A glutamate within a run of acidic residues, approached by the nanobody's CDR1 and CDR2 alike, was the most distinctive residue of the site on the target, a DUF2283 domain-containing protein from Bacillota. All structures and binding effects described here were inferred by computation, not observed.

The target sequence was: MGRRIEFDDDVKIGYVYIVNKKYKYKIDETEELEVNPFLNVDIDKNGIIIGIELFEEEALGLKEILNNKKRMFIESPEGYSFRMSQEEVRSKFVFRGLRFCFSNVGYKGLIGIDIIVPENYPAKYIL

The starting nanobody, which served as the initial baseline, was: EVQLVESGGGLVQPGGSLRLSCAASGFTISSHFMSWVRQAPGKGLEWIGRISKRGIIFYNPSLQSLVTISRDNSKNTLYLQMNSLRAEDTATYYCARRFSFLPGEFDYWGQGTTVTVSS

Predicted complex (target, then binder):
Amino acid sequence: MGRRIEFDDDVKIGYVYIVNKKYKYKIDETEELEVNPFLNVDIDKNGIIIGIELFEEEALGLKEILNNKKRMFIESPEGYSFRMSQEEVRSKFVFRGLRFCFSNVGYKGLIGIDIIVPENYPAKYIL
Amino acid sequence: EVQLVESGGGLVQPGGSLRLSCAASGFTISSHFMSWVRQAPGKGLEWIGRISKRGIIFYNPSLQSLVTISRDNSKNTLYLQMNSLRAEDTATYYCARRFSFLPGEFDYWGQGTTVTVSS
């Protein structure tokens, strides 16, 4: 029952889990992403981003990604990168140790997440 | 101590309108995401909508034409305006703090207020 990306078709809400089921958490706060209010992040008391809620057009884009099953996981010297699409990254925004990668220059169309502070996101809780 | 108290429910005729209130104490309502949810008799919870800290509102698409969420920060109160009510809108209505639809977690919710739509 491992899941990374979920979409609720009735309410058009998507969710991207950053941590896997081995990481035990209690959500302490939820923040809207400054550059894109259709993305909200759930954060535990340790400041770890647990997952990302996507609404409206961002959620619909996530549904298209799920249907195509074109997901990539990339290791790098900097940390781990997830790509949910092969589209070119056109804009990036850093928040709490993650880099949010978008297909459009205006911070729209989430297609990837880079973990750029890997000490906060040990591989056992990510992969 | 966090408390959420819903009010404004009652009997209303089909086609009618109601405004529900959710009075919050123990925290500042504009510092949290706040949601309305409802539960019809014998049914599961149905998410109505959510207002962000900045005041951006997202609605359940199936209900968007029937409802309006607002808040009054000076009264620390969340509102749900419902219009053109139908019998299927009969439910207990709850407000909730930090209702995360997925993974379905929230930390506080009220006892609810009951709306009955009947002629």

The substitution E105N removed a charge from CDR3, where Glu105 lay against target Ile27. Predicted binding after E105N was about the same, and the baseline was kept. Asn105 still touched Ile27, suggesting that this contact needed no charge.

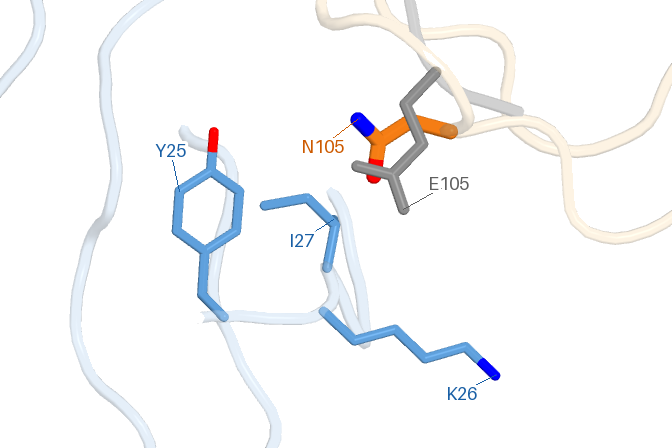
E105N beside target Tyr25, Lys26 and Ile27, with the old side chain gray, the new one orange and target residues blue. Here and below, any dashes link polar atoms that lie close in one sampled model; the description keeps to bonds found in a majority of the models.

S100R replaced a CDR3 serine that hydrogen-bonded to target Asp42 and Glu53. With S100R in place, the nanobody was predicted to bind more tightly, and this mutant became the baseline. Arg100 traded those bonds for packing and a salt bridge with Asp42, so either its reach or its charge could have helped.

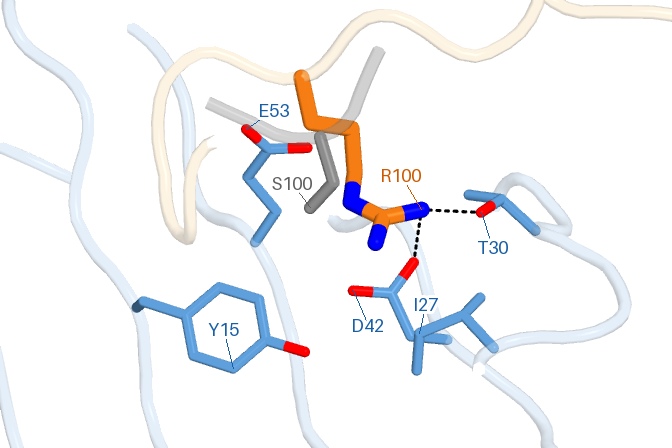
S100R with target Ile27, Thr30, Asp42 and Glu53.

In CDR2, F58D exchanged a ring that rested on target Phe38, Phe55 and Glu56 for a carboxylate. The mutant was predicted to lower affinity and was set aside. Asp58 packed only against Phe55 and sat near the like charge of Glu56, probably adding repulsion to the loss of nonpolar contact.

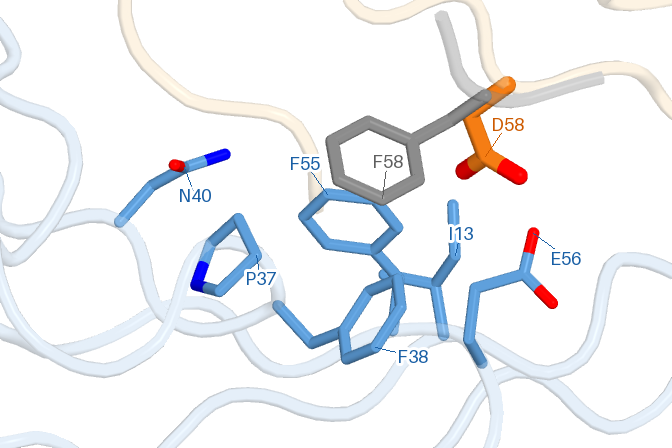
F58D with target Phe38, Phe55 and Glu56.

R100L removed the arginine paired with target Asp42. Modelled binding after R100L was essentially unchanged, and Arg100 stayed. Leu100 leaned on target Ile27 instead, while binder Leu102 gained contact with target Tyr15. Nonpolar packing could apparently stand in for the salt bridge, suggesting that size mattered more here than charge.

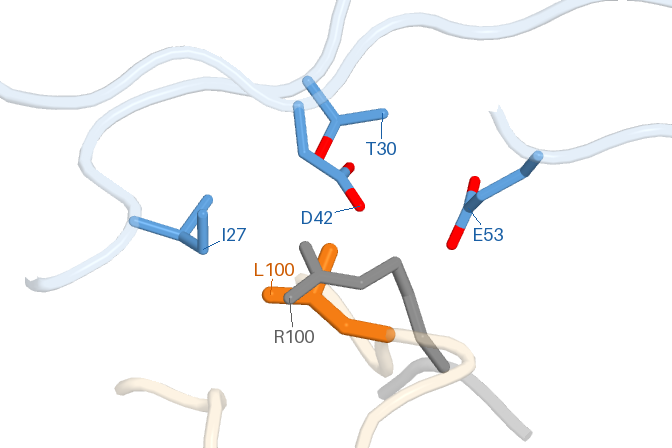
R100L with target Ile27, Thr30 and Asp42.

R54V shortened a CDR2 arginine that held target Glu32 through packing, a salt bridge and a backbone hydrogen bond, and also bonded to the main chain of target Leu33. Carrying R54V, the nanobody was expected to bind more loosely, so the baseline stood. Val54 merely rested against Glu32, and the missing polar bonds were the likely cost.

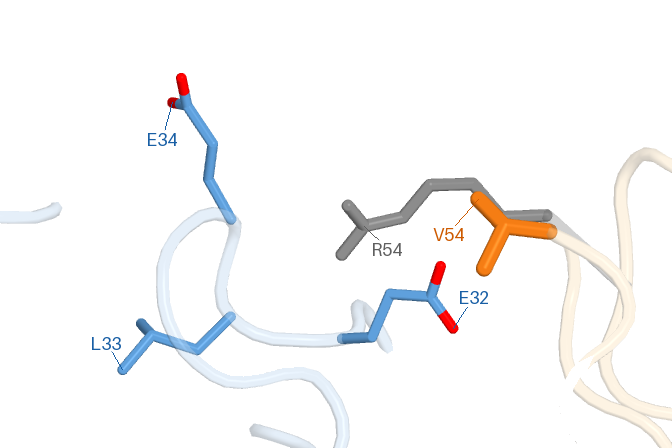
R54V with target Glu32, Leu33 and Glu34.

L102F enlarged a CDR3 leucine that touched target Ile13 and Gly14. The mutant was computed to be affinity-enhancing and became the baseline. Phe102 lay across target Glu6, Phe7, Asp8 and Tyr15, where a broad, flat ring probably covered the strand surface better than a branched chain.

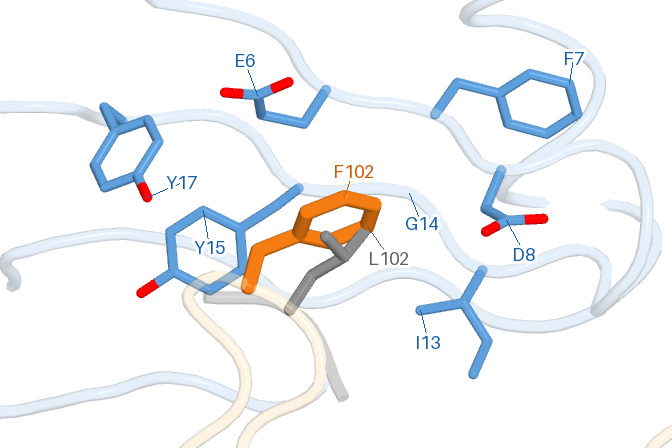
L102F with target Glu6 to Asp8 and Ile13 to Tyr15.

R50M neutralized a CDR2 arginine that formed a salt bridge with target Glu53 and lay against target Phe55. Computed binding after R50M was much the same, and Arg50 was retained. Met50 kept only the Phe55 contact. The salt bridge may have contributed little overall, since pairing charges also means stripping water from them.

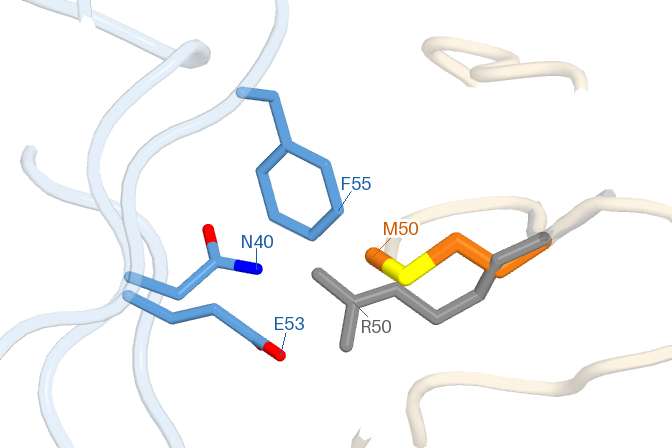
R50M with target Asn40, Glu53 and Phe55.

F102A cut the ring spanning target Glu6, Phe7, Asp8 and Tyr15 back to a methyl group. Once F102A was introduced, the nanobody was predicted to bind far more loosely, and the substitution was dropped. Ala102 made no lasting contact with the target, presumably being too short to reach the strands.

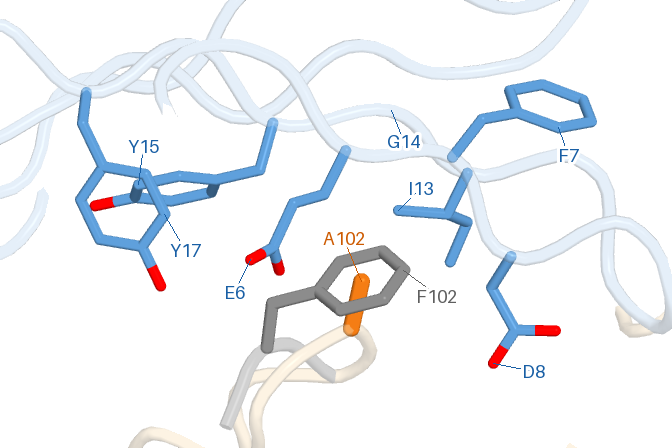
F102A with target Glu6, Phe7, Asp8 and Tyr15.

K53N replaced a CDR2 lysine that formed salt bridges with target Glu29 and Glu31 and bonded to the backbone of target Thr30. The mutant was predicted to lower affinity sharply, and Lys53 was kept. Asn53 found no stable partner, and binder Arg54 lost its backbone hydrogen bond to target Glu32. A long, positive side chain seemed both to complement this acidic strand and to steady its own loop.

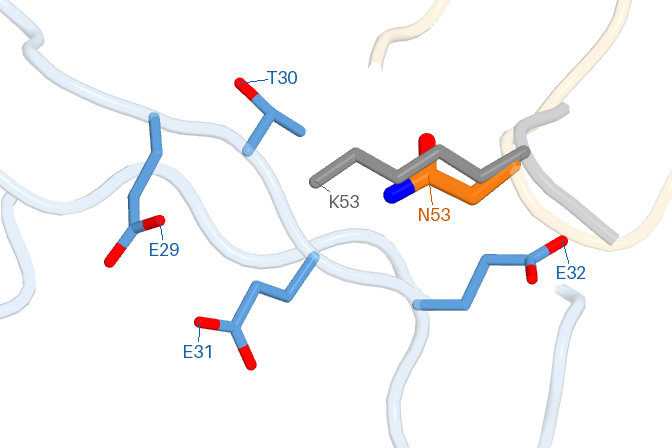
K53N with target Glu29, Thr30, Glu31 and Glu32.

R54V+R100Y changed both the arginine engaging target Glu32 and the adjoining backbone, and the arginine contacting target Ile27, Thr30 and Asp42. Predicted binding after R54V+R100Y was far weaker, and neither substitution was carried forward. Val54 only packed against Glu32, while Tyr100 touched Ile27, Thr30 and Asp42, keeping the Thr30 hydrogen bond but no salt bridge. Removing two positive charges from an acidic site was a plausible cause. R54V alone had been unfavorable on an earlier baseline, but the tyrosine's share was not isolated.

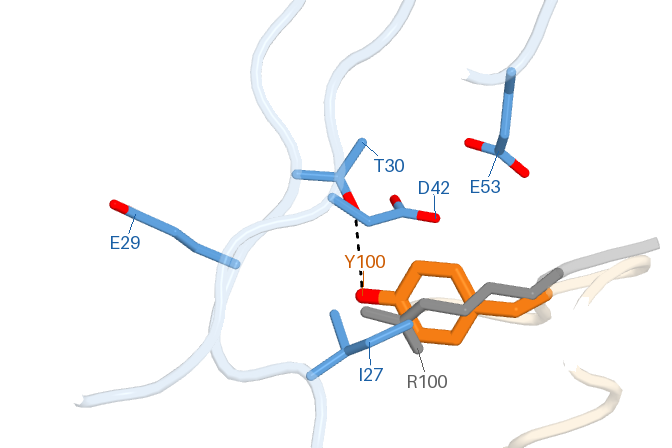
R100Y with target Ile27, Thr30 and Asp42.

F101Y added a hydroxyl to the CDR3 ring seated against target Asp8, Val11 and Ile13. With F101Y, the nanobody was modelled as binding more tightly, and this mutant became the baseline. Tyr101 preserved the packing and hydrogen-bonded to Asp8, which probably suited a patch where nonpolar side chains bordered a carboxylate.

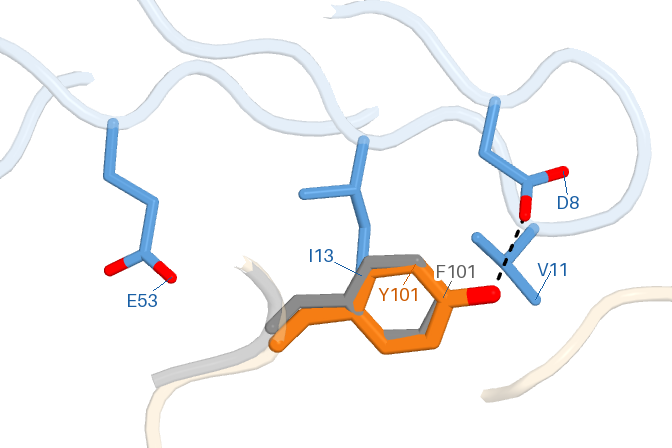
F101Y with target Asp8, Val11 and Ile13.

F58I put a branched aliphatic chain in place of the ring on target Phe38, Phe55 and Glu56. The mutant was predicted to roughly preserve affinity, and Phe58 remained. Ile58 reached the same residues, although binder Arg50 rearranged and lost its salt bridge to target Glu53. Taken with F58D, this suggested a need for hydrophobic bulk rather than aromaticity.

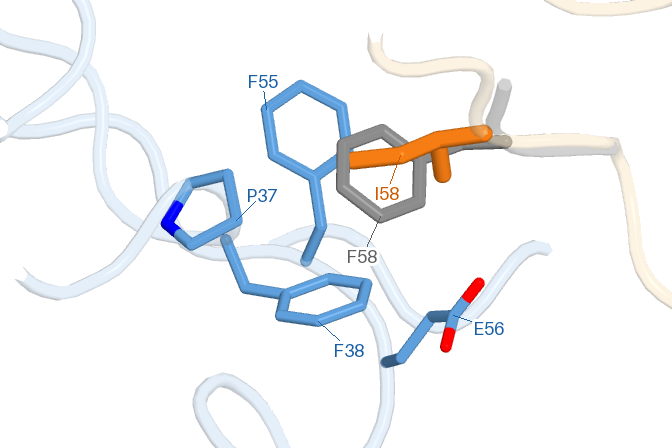
F58I with target Pro37, Phe38, Phe55 and Glu56.

S52N+I56T altered CDR2, where Ser52 hydrogen-bonded to target Glu32 and Ile56 rested on target Pro37. Computed binding after S52N+I56T was stronger, and both substitutions entered the baseline. Asn52 hydrogen-bonded to target Glu32 and Asn40, and Thr56 left Pro37 to bond with Glu32. The richer polar network may have outweighed packing lost by binder Phe33, though neither substitution could be credited alone.

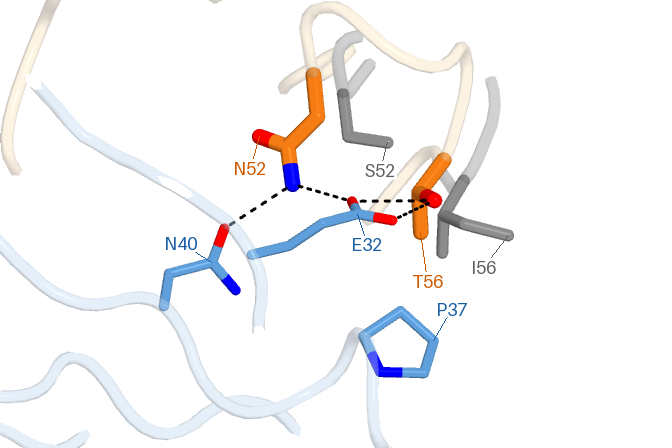
S52N+I56T with target Glu32, Pro37 and Asn40.

F102M placed a flexible chain where the ring now covered target Glu6 to Asp8 and Ile13 to Tyr15. Bearing F102M, the nanobody was expected to bind more loosely, and Phe102 stayed. Met102 touched the same residues and added a backbone hydrogen bond to target Glu53, so its contacts did not explain the result. The greater cost of ordering a flexible chain was one possibility.

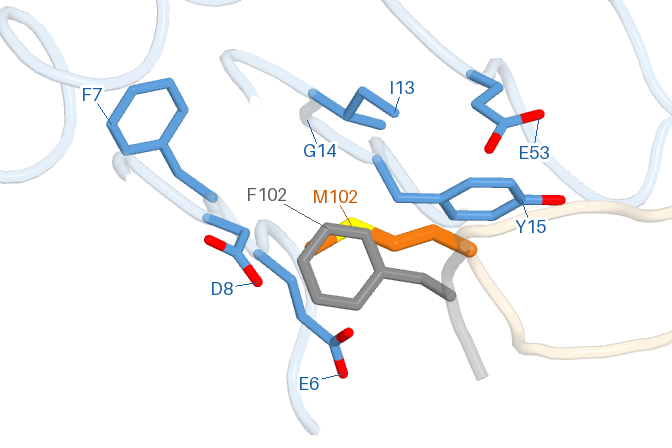
F102M with target Glu6 to Asp8, Ile13 to Tyr15 and Glu53.

F102K introduced a charge in place of the same strand-covering ring. The mutant was computed to be strongly affinity-lowering and was not kept. The nanobody shifted on the target, leaving Lys102 near the like charge of target Arg3, and binder Arg100 and Tyr101 lost their respective hydrogen bonds to target Thr30 and Asp8. Despite the acids nearby, lysine apparently could not replace the ring's packing.

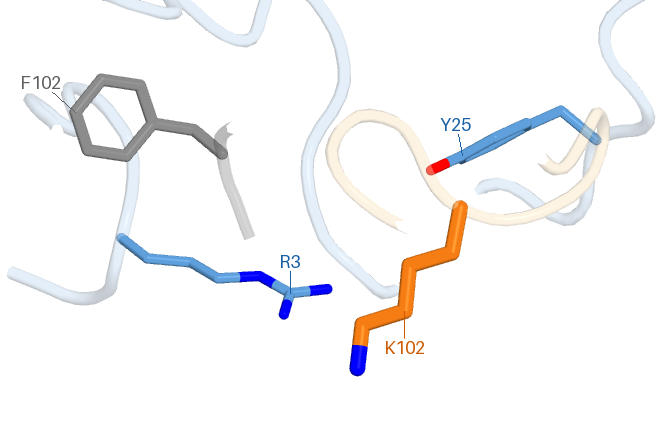
F102K with target Arg3 and Tyr25, the previous binder overlaid on the new pose.

The best design overall was S52N+I56T+S100R+F101Y+L102F, predicted to bind far better than the start through a confidently modelled interface.

Its sequence was: EVQLVESGGGLVQPGGSLRLSCAASGFTISSHFMSWVRQAPGKGLEWIGRINKRGTIFYNPSLQSLVTISRDNSKNTLYLQMNSLRAEDTATYYCARRFRYFPGEFDYWGQGTTVTVSS

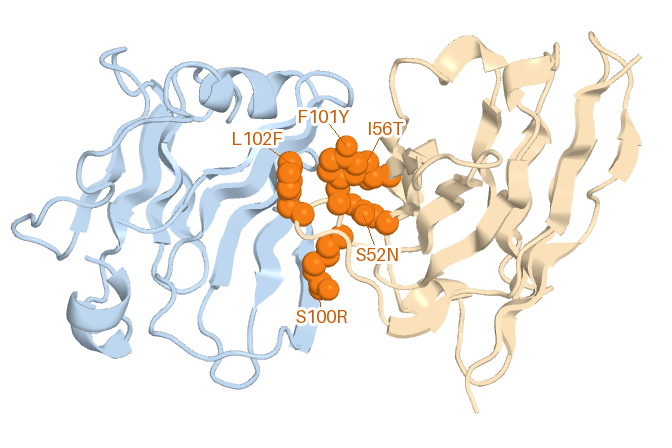
The final complex, with the target pale blue, the binder pale orange and side chains differing from the start as orange spheres.

The predictions favored a binder that brought aromatic rings to the target's strands and polar partners to its acidic run. In CDR3, this meant phenylalanine at position 102, tyrosine at 101 to reach target Asp8, and arginine or leucine rather than serine at 100. In CDR2, it meant Lys53 and Arg54 facing target Glu29, Glu31 and Glu32, the hydrogen-bonding pair Asn52 and Thr56, and a bulky hydrophobic residue at 58. Charge appeared dispensable at binder positions 50 and 105. The predictions disfavored small, flexible or charged replacements at 102, short neutral residues at 53 or 54, and an acid at 58 beside target Glu56.